Q: What is the serine in the target's pocket?

A: It is the presumed catalytic serine of an alpha/beta hydrolase from Gulosibacter, the target of a 64-residue minibinder.

Q: Here is the target: MTTLHTISPTGLRGGPTLLLLHGFGANEQDLFGLISPLDVPPNWDILSIRAPLPVPQMTGAAWFPFDAKTKRGHISEELDALDDEAIAKSLELLLATLDEKLPKGKIVPIGFSQGAVMAAELMRARPERVPAAVLLSGFVLPTEKSSVESDQRLTELDCPVFFGWGEQDDSSISRAAFKLTEEWLRTHTRATIHRYPELGHEVSMEELRDVRGFLEGIHVR

And the starting binder: MMTREEFIKKMFKLFQKYMNGELTKKEFQKAIKKLKKLYEKQHPEYVDVNFFYEYFYYKYLANR

The predicted pose of the binder on its target:
């Protein structure tokens, strides 16, 4: 089988789909707590996908490995440490899974951390399928690291994207990586960018209220 | 009332015990769930997303 494990609390009824993409070490149930606060329309389906890689000593999964020894503040070193082959493989599996589970219709991915990286790569790979994306405390791959050959179509479509990150985030994702992500999104998407001064590497109810407002402004059919 | 710093520190301590083999998977999951429920009662704006696994995994490996 070349597809990933999925669960759907709504079932798949043919509506627009909110696609949940969890972070490192978590699983396909992790982002269920976001569903109620986001209050998406009742005709939307919800699909969650488990990442393909096991994490040593943990029961959760990852979209790509990371190097714990990578030093913060060295953006060139952070870019060199990205396992772009693993990210490309995870994208391949994600796309195959979506082709099987959601052959038609619109997909609104919402991802946290590594899941946000995958949400952005999905948007880049299938821009006509993604009328909006929500990226929480993640980053986008620079053009030379992405397996997607061109962002021209994405740019033409001017996809609405929510990007939120915490100014107290002390994870493996540097402040420089967050700022490069803001710049990339401004040049390739219709970005709504929020920096949360008191937020760490996490999601807050304040951020979820902002996401809800963003989604309410998006017409998906 | 437990502060966010105390919550994070207590969760990381449980994570370390699990990674060191001092807690089983079931014991760790039960302890984390209990700690989260206590924190949620005191902090209604808390969103329960497992944001800490990446952070704790990184911190655990860096501090060995």

How do they meet?

A: Binder helix 3 lies across the pocket, where Glu54 hydrogen-bonds to that serine, Ser113. The preceding loop follows the target's Val203 to Leu208, and helices 1 and 2 face its Gln57 to Thr59. All structures and binding effects here are computed and would need checking by experiment. Swaps are always in the binder, made on the best design so far, the template.

Q: Suppose Lys25Tyr, Glu45Asn, Phe51Gly and Tyr57Met are introduced. What happens to binding?

A: It is predicted to improve, so this variant becomes the template. Tyr25 adds a hydrogen bond to the target's Thr59. Asn45 trades a salt bridge to the target's Arg209 for hydrogen bonds to its Met205 and Glu206 backbone. Gly51 and Met57 pack less than the rings they replace, so the new bonds may explain the gain, though no swap is isolated.

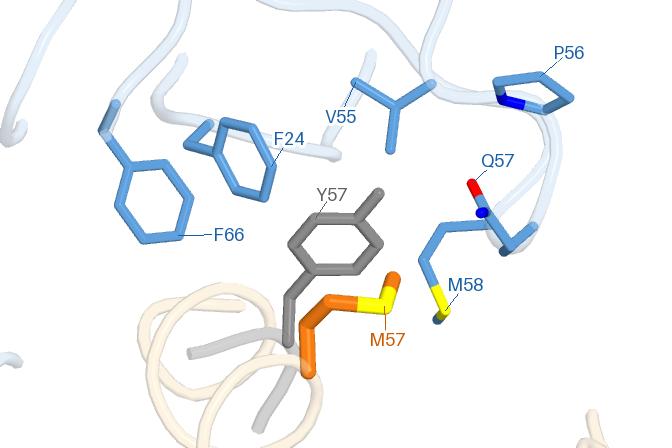
Tyr57Met near the target's Phe24, Gln57, Met58 and Phe66, with the old side chain gray, the new one orange and target residues blue. In every panel, a dashed line is a polar contact in that particular model; a bond that most other predictions lack is treated as absent in the text.

Q: Does the Pro44Phe, Glu54Ser variant show enhanced affinity over the template?

A: No, predicted affinity is greatly diminished. Loop position 44 only grazes the target's Met205 either way. Glu54 packs on the target's Phe24 and Phe66 and hydrogen-bonds to Ser172, whereas Ser54 keeps only Phe66. Serine is probably too short to span the pocket.

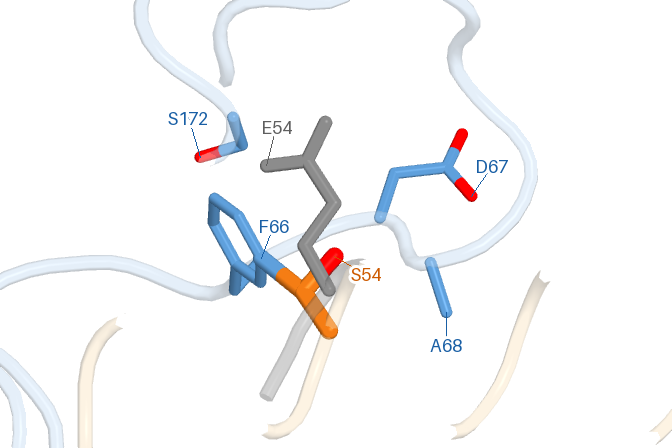
Glu54Ser near the target's Phe66 and Ser172, with the old binder laid onto the new pose.

Q: Tell me whether Met19Leu with Phe28Tyr gains or loses affinity.

A: Neither; computed affinity is about unchanged, and the template stays. Leu19 rests on the target's Gln57 as methionine does. Tyr28 lacks phenylalanine's contact with the target's Met58, but binder Met57 picks that residue up, perhaps compensating.

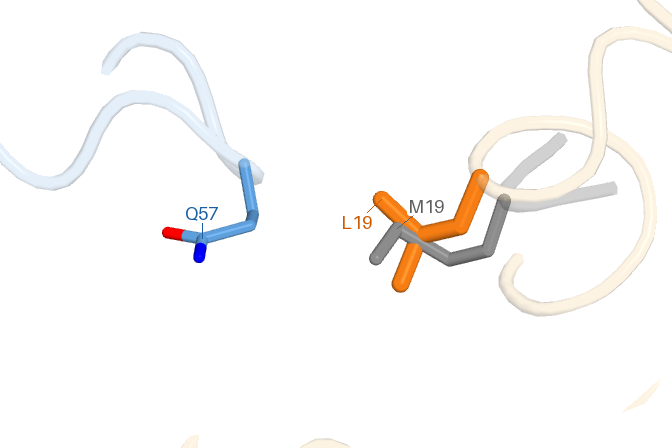
Met19Leu beside the target's Gln57.

Q: Suppose Met19Phe and Glu54Met go in. What happens?

A: Binding is expected to weaken. Phe19 still lies against the target's Gln57. Met54 packs more widely than glutamate, adding the target's Ile173 and His201, but loses the hydrogen bonds to Ser172. Nonpolar bulk may be a poor substitute in a pocket with polar partners.

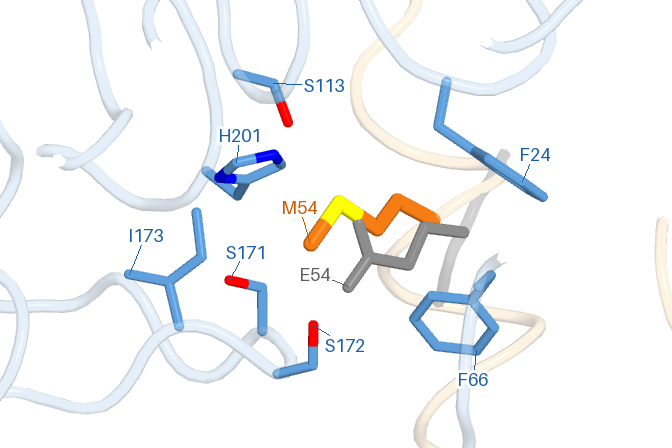
Glu54Met among the target's Phe24, Phe66, Ser172, Ile173 and His201.

Q: Does combining Phe15Tyr, Val47Ala, Tyr53Ala and Tyr58Phe enhance affinity?

A: No, it falls steeply in the prediction. Ala47 no longer reaches the target's Leu208, Ala53 loses its Gly25 and Ala26, and positions 15 and 53 now only brush its Met58. Phe58 moves from the target's Ala68 to Phe66, Ser171 and Ser172. Thinner packing at several sites is a plausible cause.

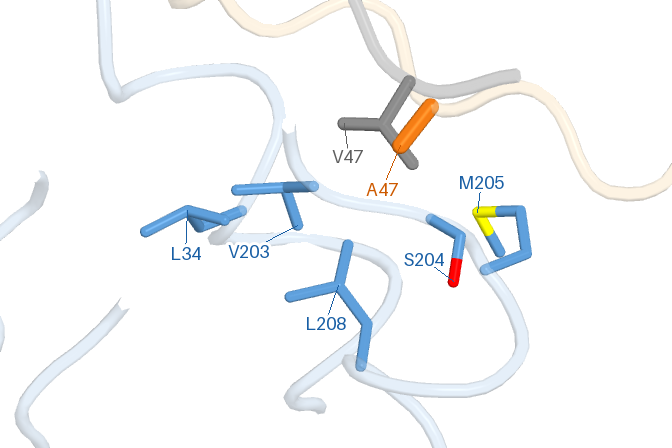
Val47Ala beside the target's Val203, Ser204, Met205 and Leu208.

Q: Does Tyr55Val gain or lose affinity?

A: It gains predicted affinity and becomes the template. In helix 3, the tyrosine hardly meets the target's Asp170, while valine nestles against Asp170, Ser171 and His201. Neighboring Glu54 loses its bond to the target's Ser172 backbone but gains bonds to Ser113 and His201. The compact side chain seems to seat the helix better.

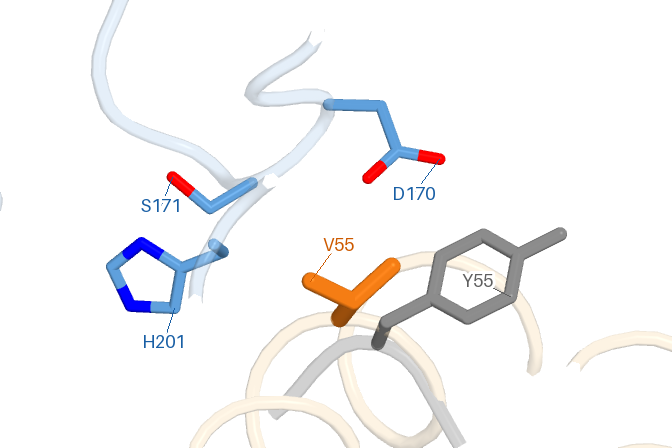
Tyr55Val beside the target's Asp170, Ser171 and His201.

Q: Suppose Tyr53Ile and Tyr58Lys are introduced. What follows?

A: Modelled binding improves, and both swaps are carried forward. Tyr53 touches only the target's Met58 in this template; Ile53 adds Phe24 and Gly25. Lys58 gives up tyrosine's broad packing around the target's Phe66 and Ala68, hydrogen-bonds to the Ser171 backbone, and sits near the like-charged Arg72. Isoleucine's fit may outweigh that repulsion, but the contributions cannot be separated.

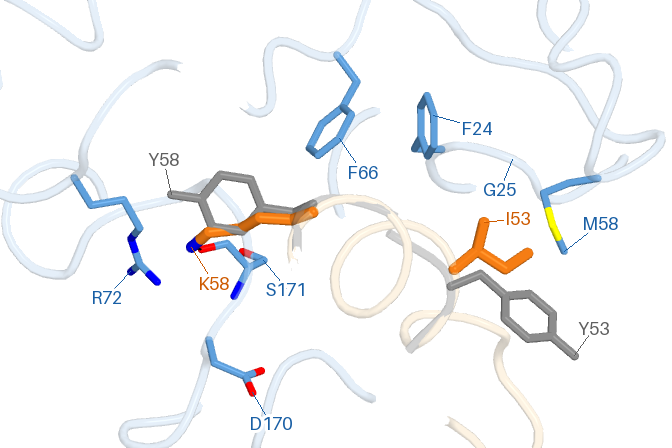
Tyr58Lys and Tyr53Ile with the target's Phe24, Gly25, Met58, Arg72 and Ser171.

Q: Does Ala62Glu show enhanced affinity over that template?

A: No, predicted affinity is comparable, and the swap is not kept. Near the end of helix 3, alanine has no lasting contact and glutamate only skims the target's Ala68. The position appears peripheral.

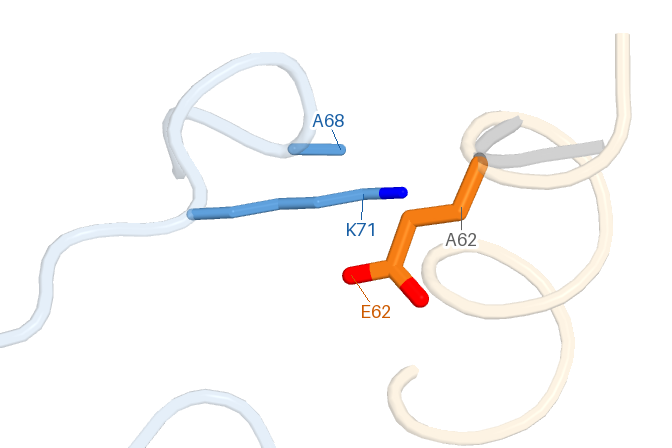
Ala62Glu near the target's Ala68 and Lys71.

Q: Tell me whether Pro44Phe, Asp48Asn, Ile53Leu and Glu54Ser together gain or lose affinity.

A: They lose heavily in the prediction. The complex has no reliable pose, so new contacts cannot be read. In the template, Pro44 and Asp48 are marginal, Ile53 packs on the target's Phe24, and Glu54 bonds to its Ser113 and Ser172. Shortening Glu54 is again a suspect, although Pro44Phe accompanies it both times.

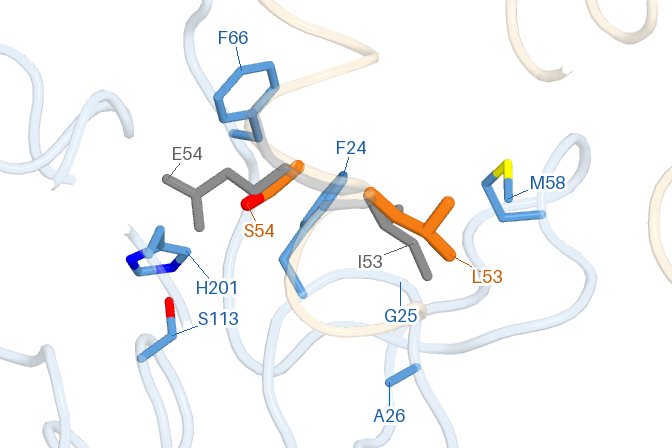
Glu54Ser and Ile53Leu near the target's Phe24, Met58 and Ser113, with the variant laid onto the earlier design's pose.

Q: Suppose the swaps are Phe52Leu, Ile53Leu, Glu54Asp and Met57Arg. What happens?

A: Binding is predicted to weaken. Asp54 keeps the charge and the bonds to the target's Ser172 but, one carbon shorter, misses Ser113. Both it and Leu53 lose the target's Phe24. Arg57 retains methionine's partners, and position 52 stays marginal. Reach and shape seem to matter beyond charge.

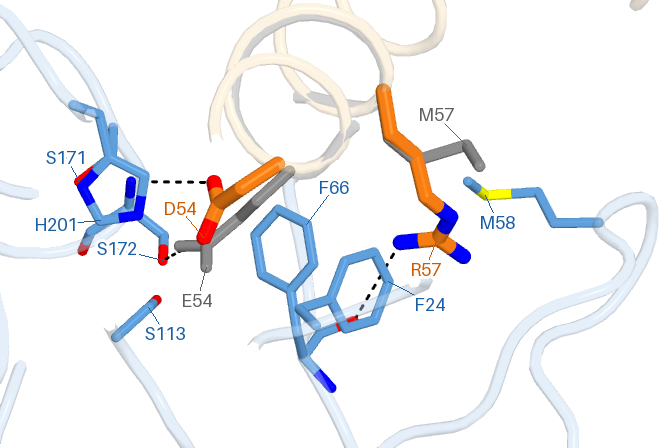
Glu54Asp and Met57Arg with the target's Phe24, Phe66, Ser113 and Ser172.

Q: Does Tyr18Phe with Pro44Met enhance affinity?

A: No, computed affinity drops sharply, and the binder adopts a different pose. Tyr18, in helix 1, packs on the target's Gln57 and hydrogen-bonds to its backbone; Phe18, lacking the hydroxyl, holds no stable contact. That bond may anchor the helix, though losing proline could also loosen the loop.

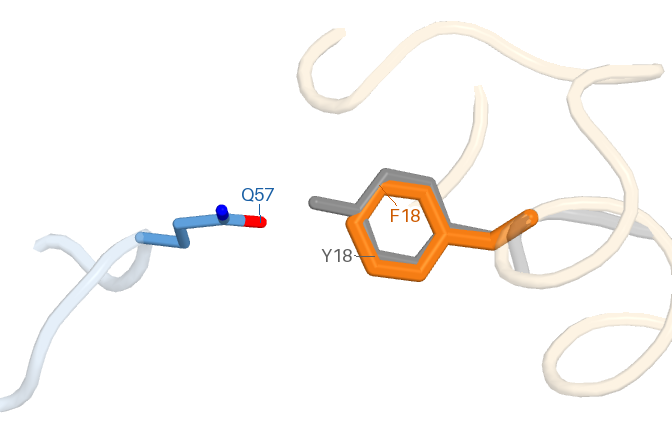
Tyr18Phe near the target's Gln57, with the old binder laid onto the new pose.

Q: Tell me whether Tyr25Ile gains or loses affinity.

A: Neither; predicted affinity is about the same, and tyrosine stays. In helix 2, isoleucine still packs on the target's Thr59 but cannot hydrogen-bond to it. That bond therefore seems dispensable, and a less likely source of the first variant's gain.

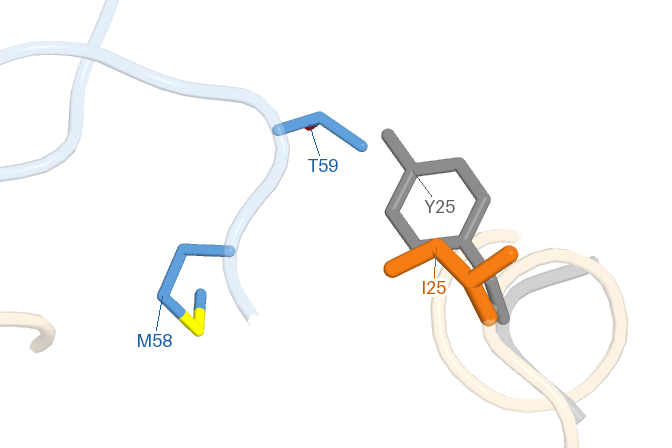
Tyr25Ile beside the target's Met58 and Thr59.

Q: Suppose Phe15Leu, Tyr18Phe, Asn45Asp and Lys58Leu come in together. What then?

A: Binding is expected to weaken. Leu15 and Asp45 preserve their predecessors' contacts, and Leu58 exchanges its bond to the target's Ser171 backbone for packing on Phe66, Ala68, Ser171 and Ser172. Phe18 again loses the bond to the target's Gln57, a possible cause shared with the other Tyr18Phe variant.

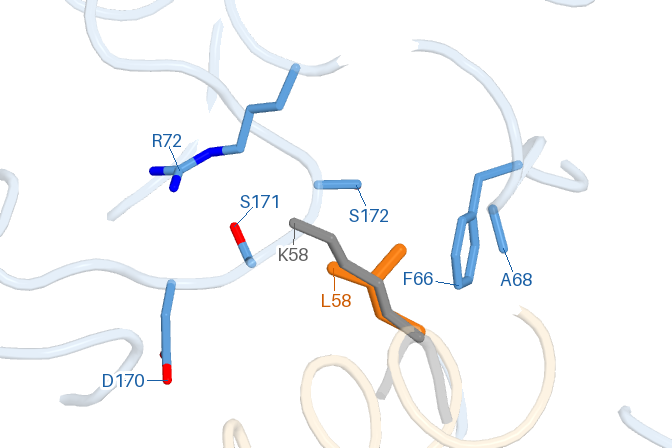
Lys58Leu among the target's Phe66, Ala68, Arg72, Ser171 and Ser172.

Q: Does the Met19Phe, Phe52Ser variant show enhanced affinity?

A: No, modelled affinity is diminished. Phe19 adds the target's Met58 to its Gln57 contact, and position 52 barely reaches the target's His201 either way. These contacts do not explain the decline.

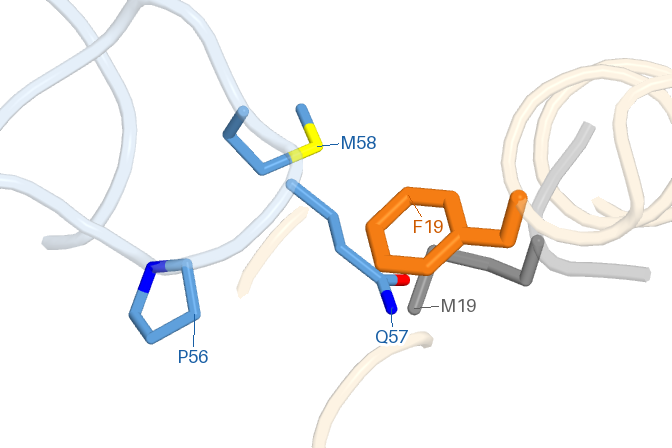
Met19Phe beside the target's Pro56, Gln57 and Met58.

Q: Does Tyr18Gln with Asn45His gain or lose affinity?

A: It loses a great deal of predicted affinity, and the pose shifts. Gln18 keeps the hydrogen bond to the target's Gln57 backbone but not the ring's packing. His45 forfeits asparagine's bonds to the target's Met205 and Glu206 backbone. Separate anchors appear to loosen at once.

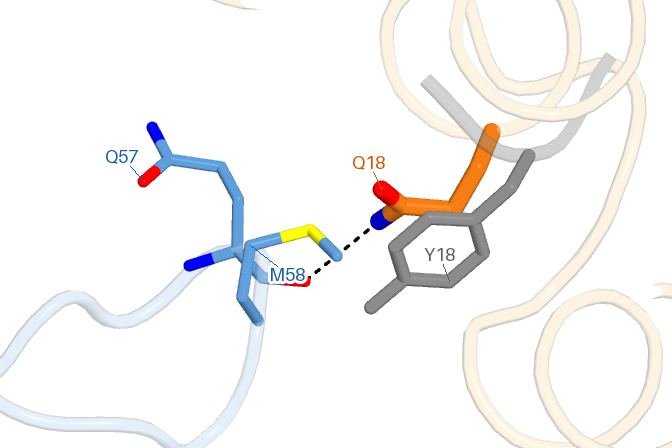
Tyr18Gln beside the target's Gln57 and Met58.

Q: Suppose Phe15Met and Val55Arg are introduced. What happens to binding?

A: It weakens in the prediction. Met15 still packs on the target's Met58. Arg55 forms a salt bridge with the target's Asp170 but loses valine's contacts with Ser171 and His201. As with tyrosine, a large side chain seems to fit poorly here, even with a complementary charge.

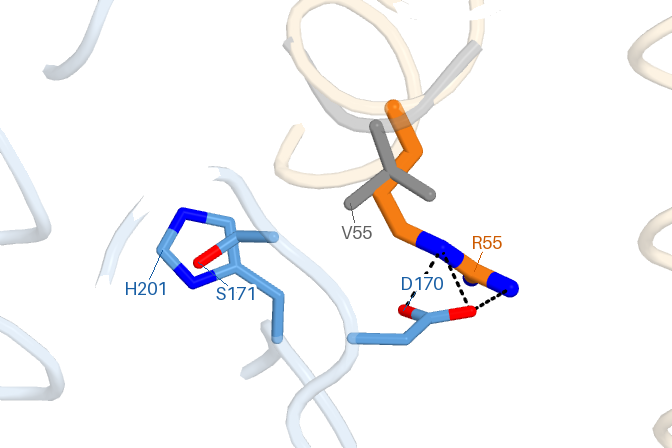
Val55Arg beside the target's Asp170, Ser171 and His201.

Q: Do Met19Arg, Tyr46Phe, Asp48Lys and Lys58Leu together enhance affinity?

A: No, predicted affinity is far lower. Arg19 slips away from the target's Gln57, loop positions 46 and 48 make only glancing contact, and Leu58 swaps its bond to the target's Ser171 for packing. Unchanged Tyr18 and Glu54 lose their bonds to the target's Gln57 and Ser172 respectively, so the cost may be indirect.

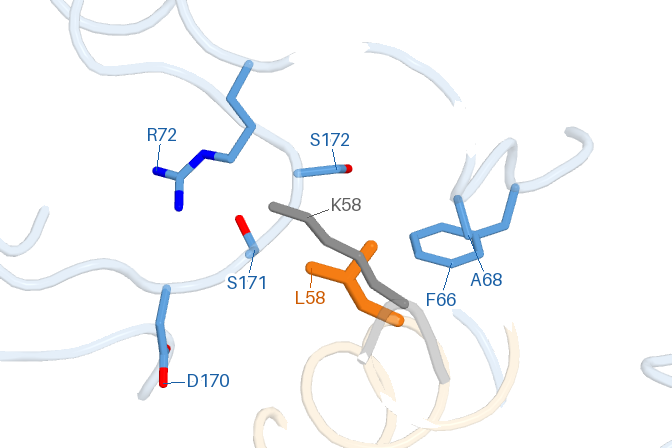
Lys58Leu near the target's Ala68, Arg72 and Ser171.

Q: Which design is best overall?

A: The template carrying Lys25Tyr, Glu45Asn, Phe51Gly, Tyr53Ile, Tyr55Val, Tyr57Met and Tyr58Lys. It is predicted to bind far better than the start, with a confidently modelled interface.

Its sequence is: MMTREEFIKKMFKLFQKYMNGELTYKEFQKAIKKLKKLYEKQHPNYVDVNGFIEVFMKKYLANR

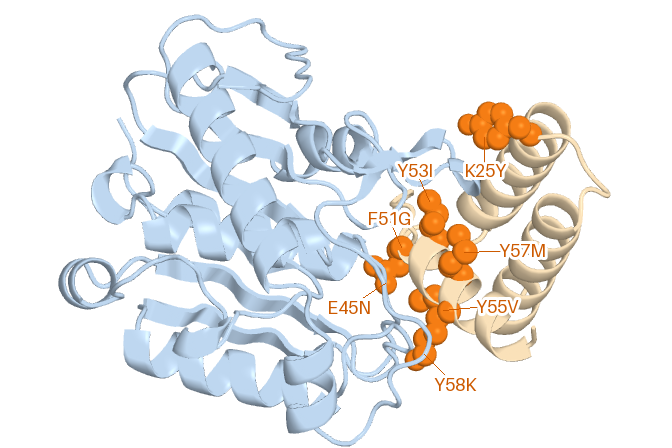
The whole final complex, with the target pale blue, the binder pale orange and side chains that differ from the start as orange spheres.

Q: What does this target want from a binder?

A: The predictions favor a long, acidic side chain at binder position 54, with glutamate reaching the target's Ser113 and Ser172. They favor compact, branched neighbors: Ile53 against the target's Phe24 and Met58, and Val55 against its Asp170, Ser171 and His201.

Outside the pocket, they favor Tyr18, offering both ring and hydroxyl to the target's Gln57, and Asn45, bonding to its Met205 and Glu206 backbone. Binder Val47 and Val49 supply nonpolar packing around the target's Val203, while Asn50 bonds to its Asp30. Position 25 accepts tyrosine or isoleucine, and position 62 alanine or glutamate.

They disfavor shortening Glu54 or making it nonpolar, bulk at 55, replacing Tyr18 or Pro44, and trimming positions 47 and 53 to alanine. Only the preference for valine over tyrosine at 55 rests on a lone swap; these other warnings are inferred from combinations.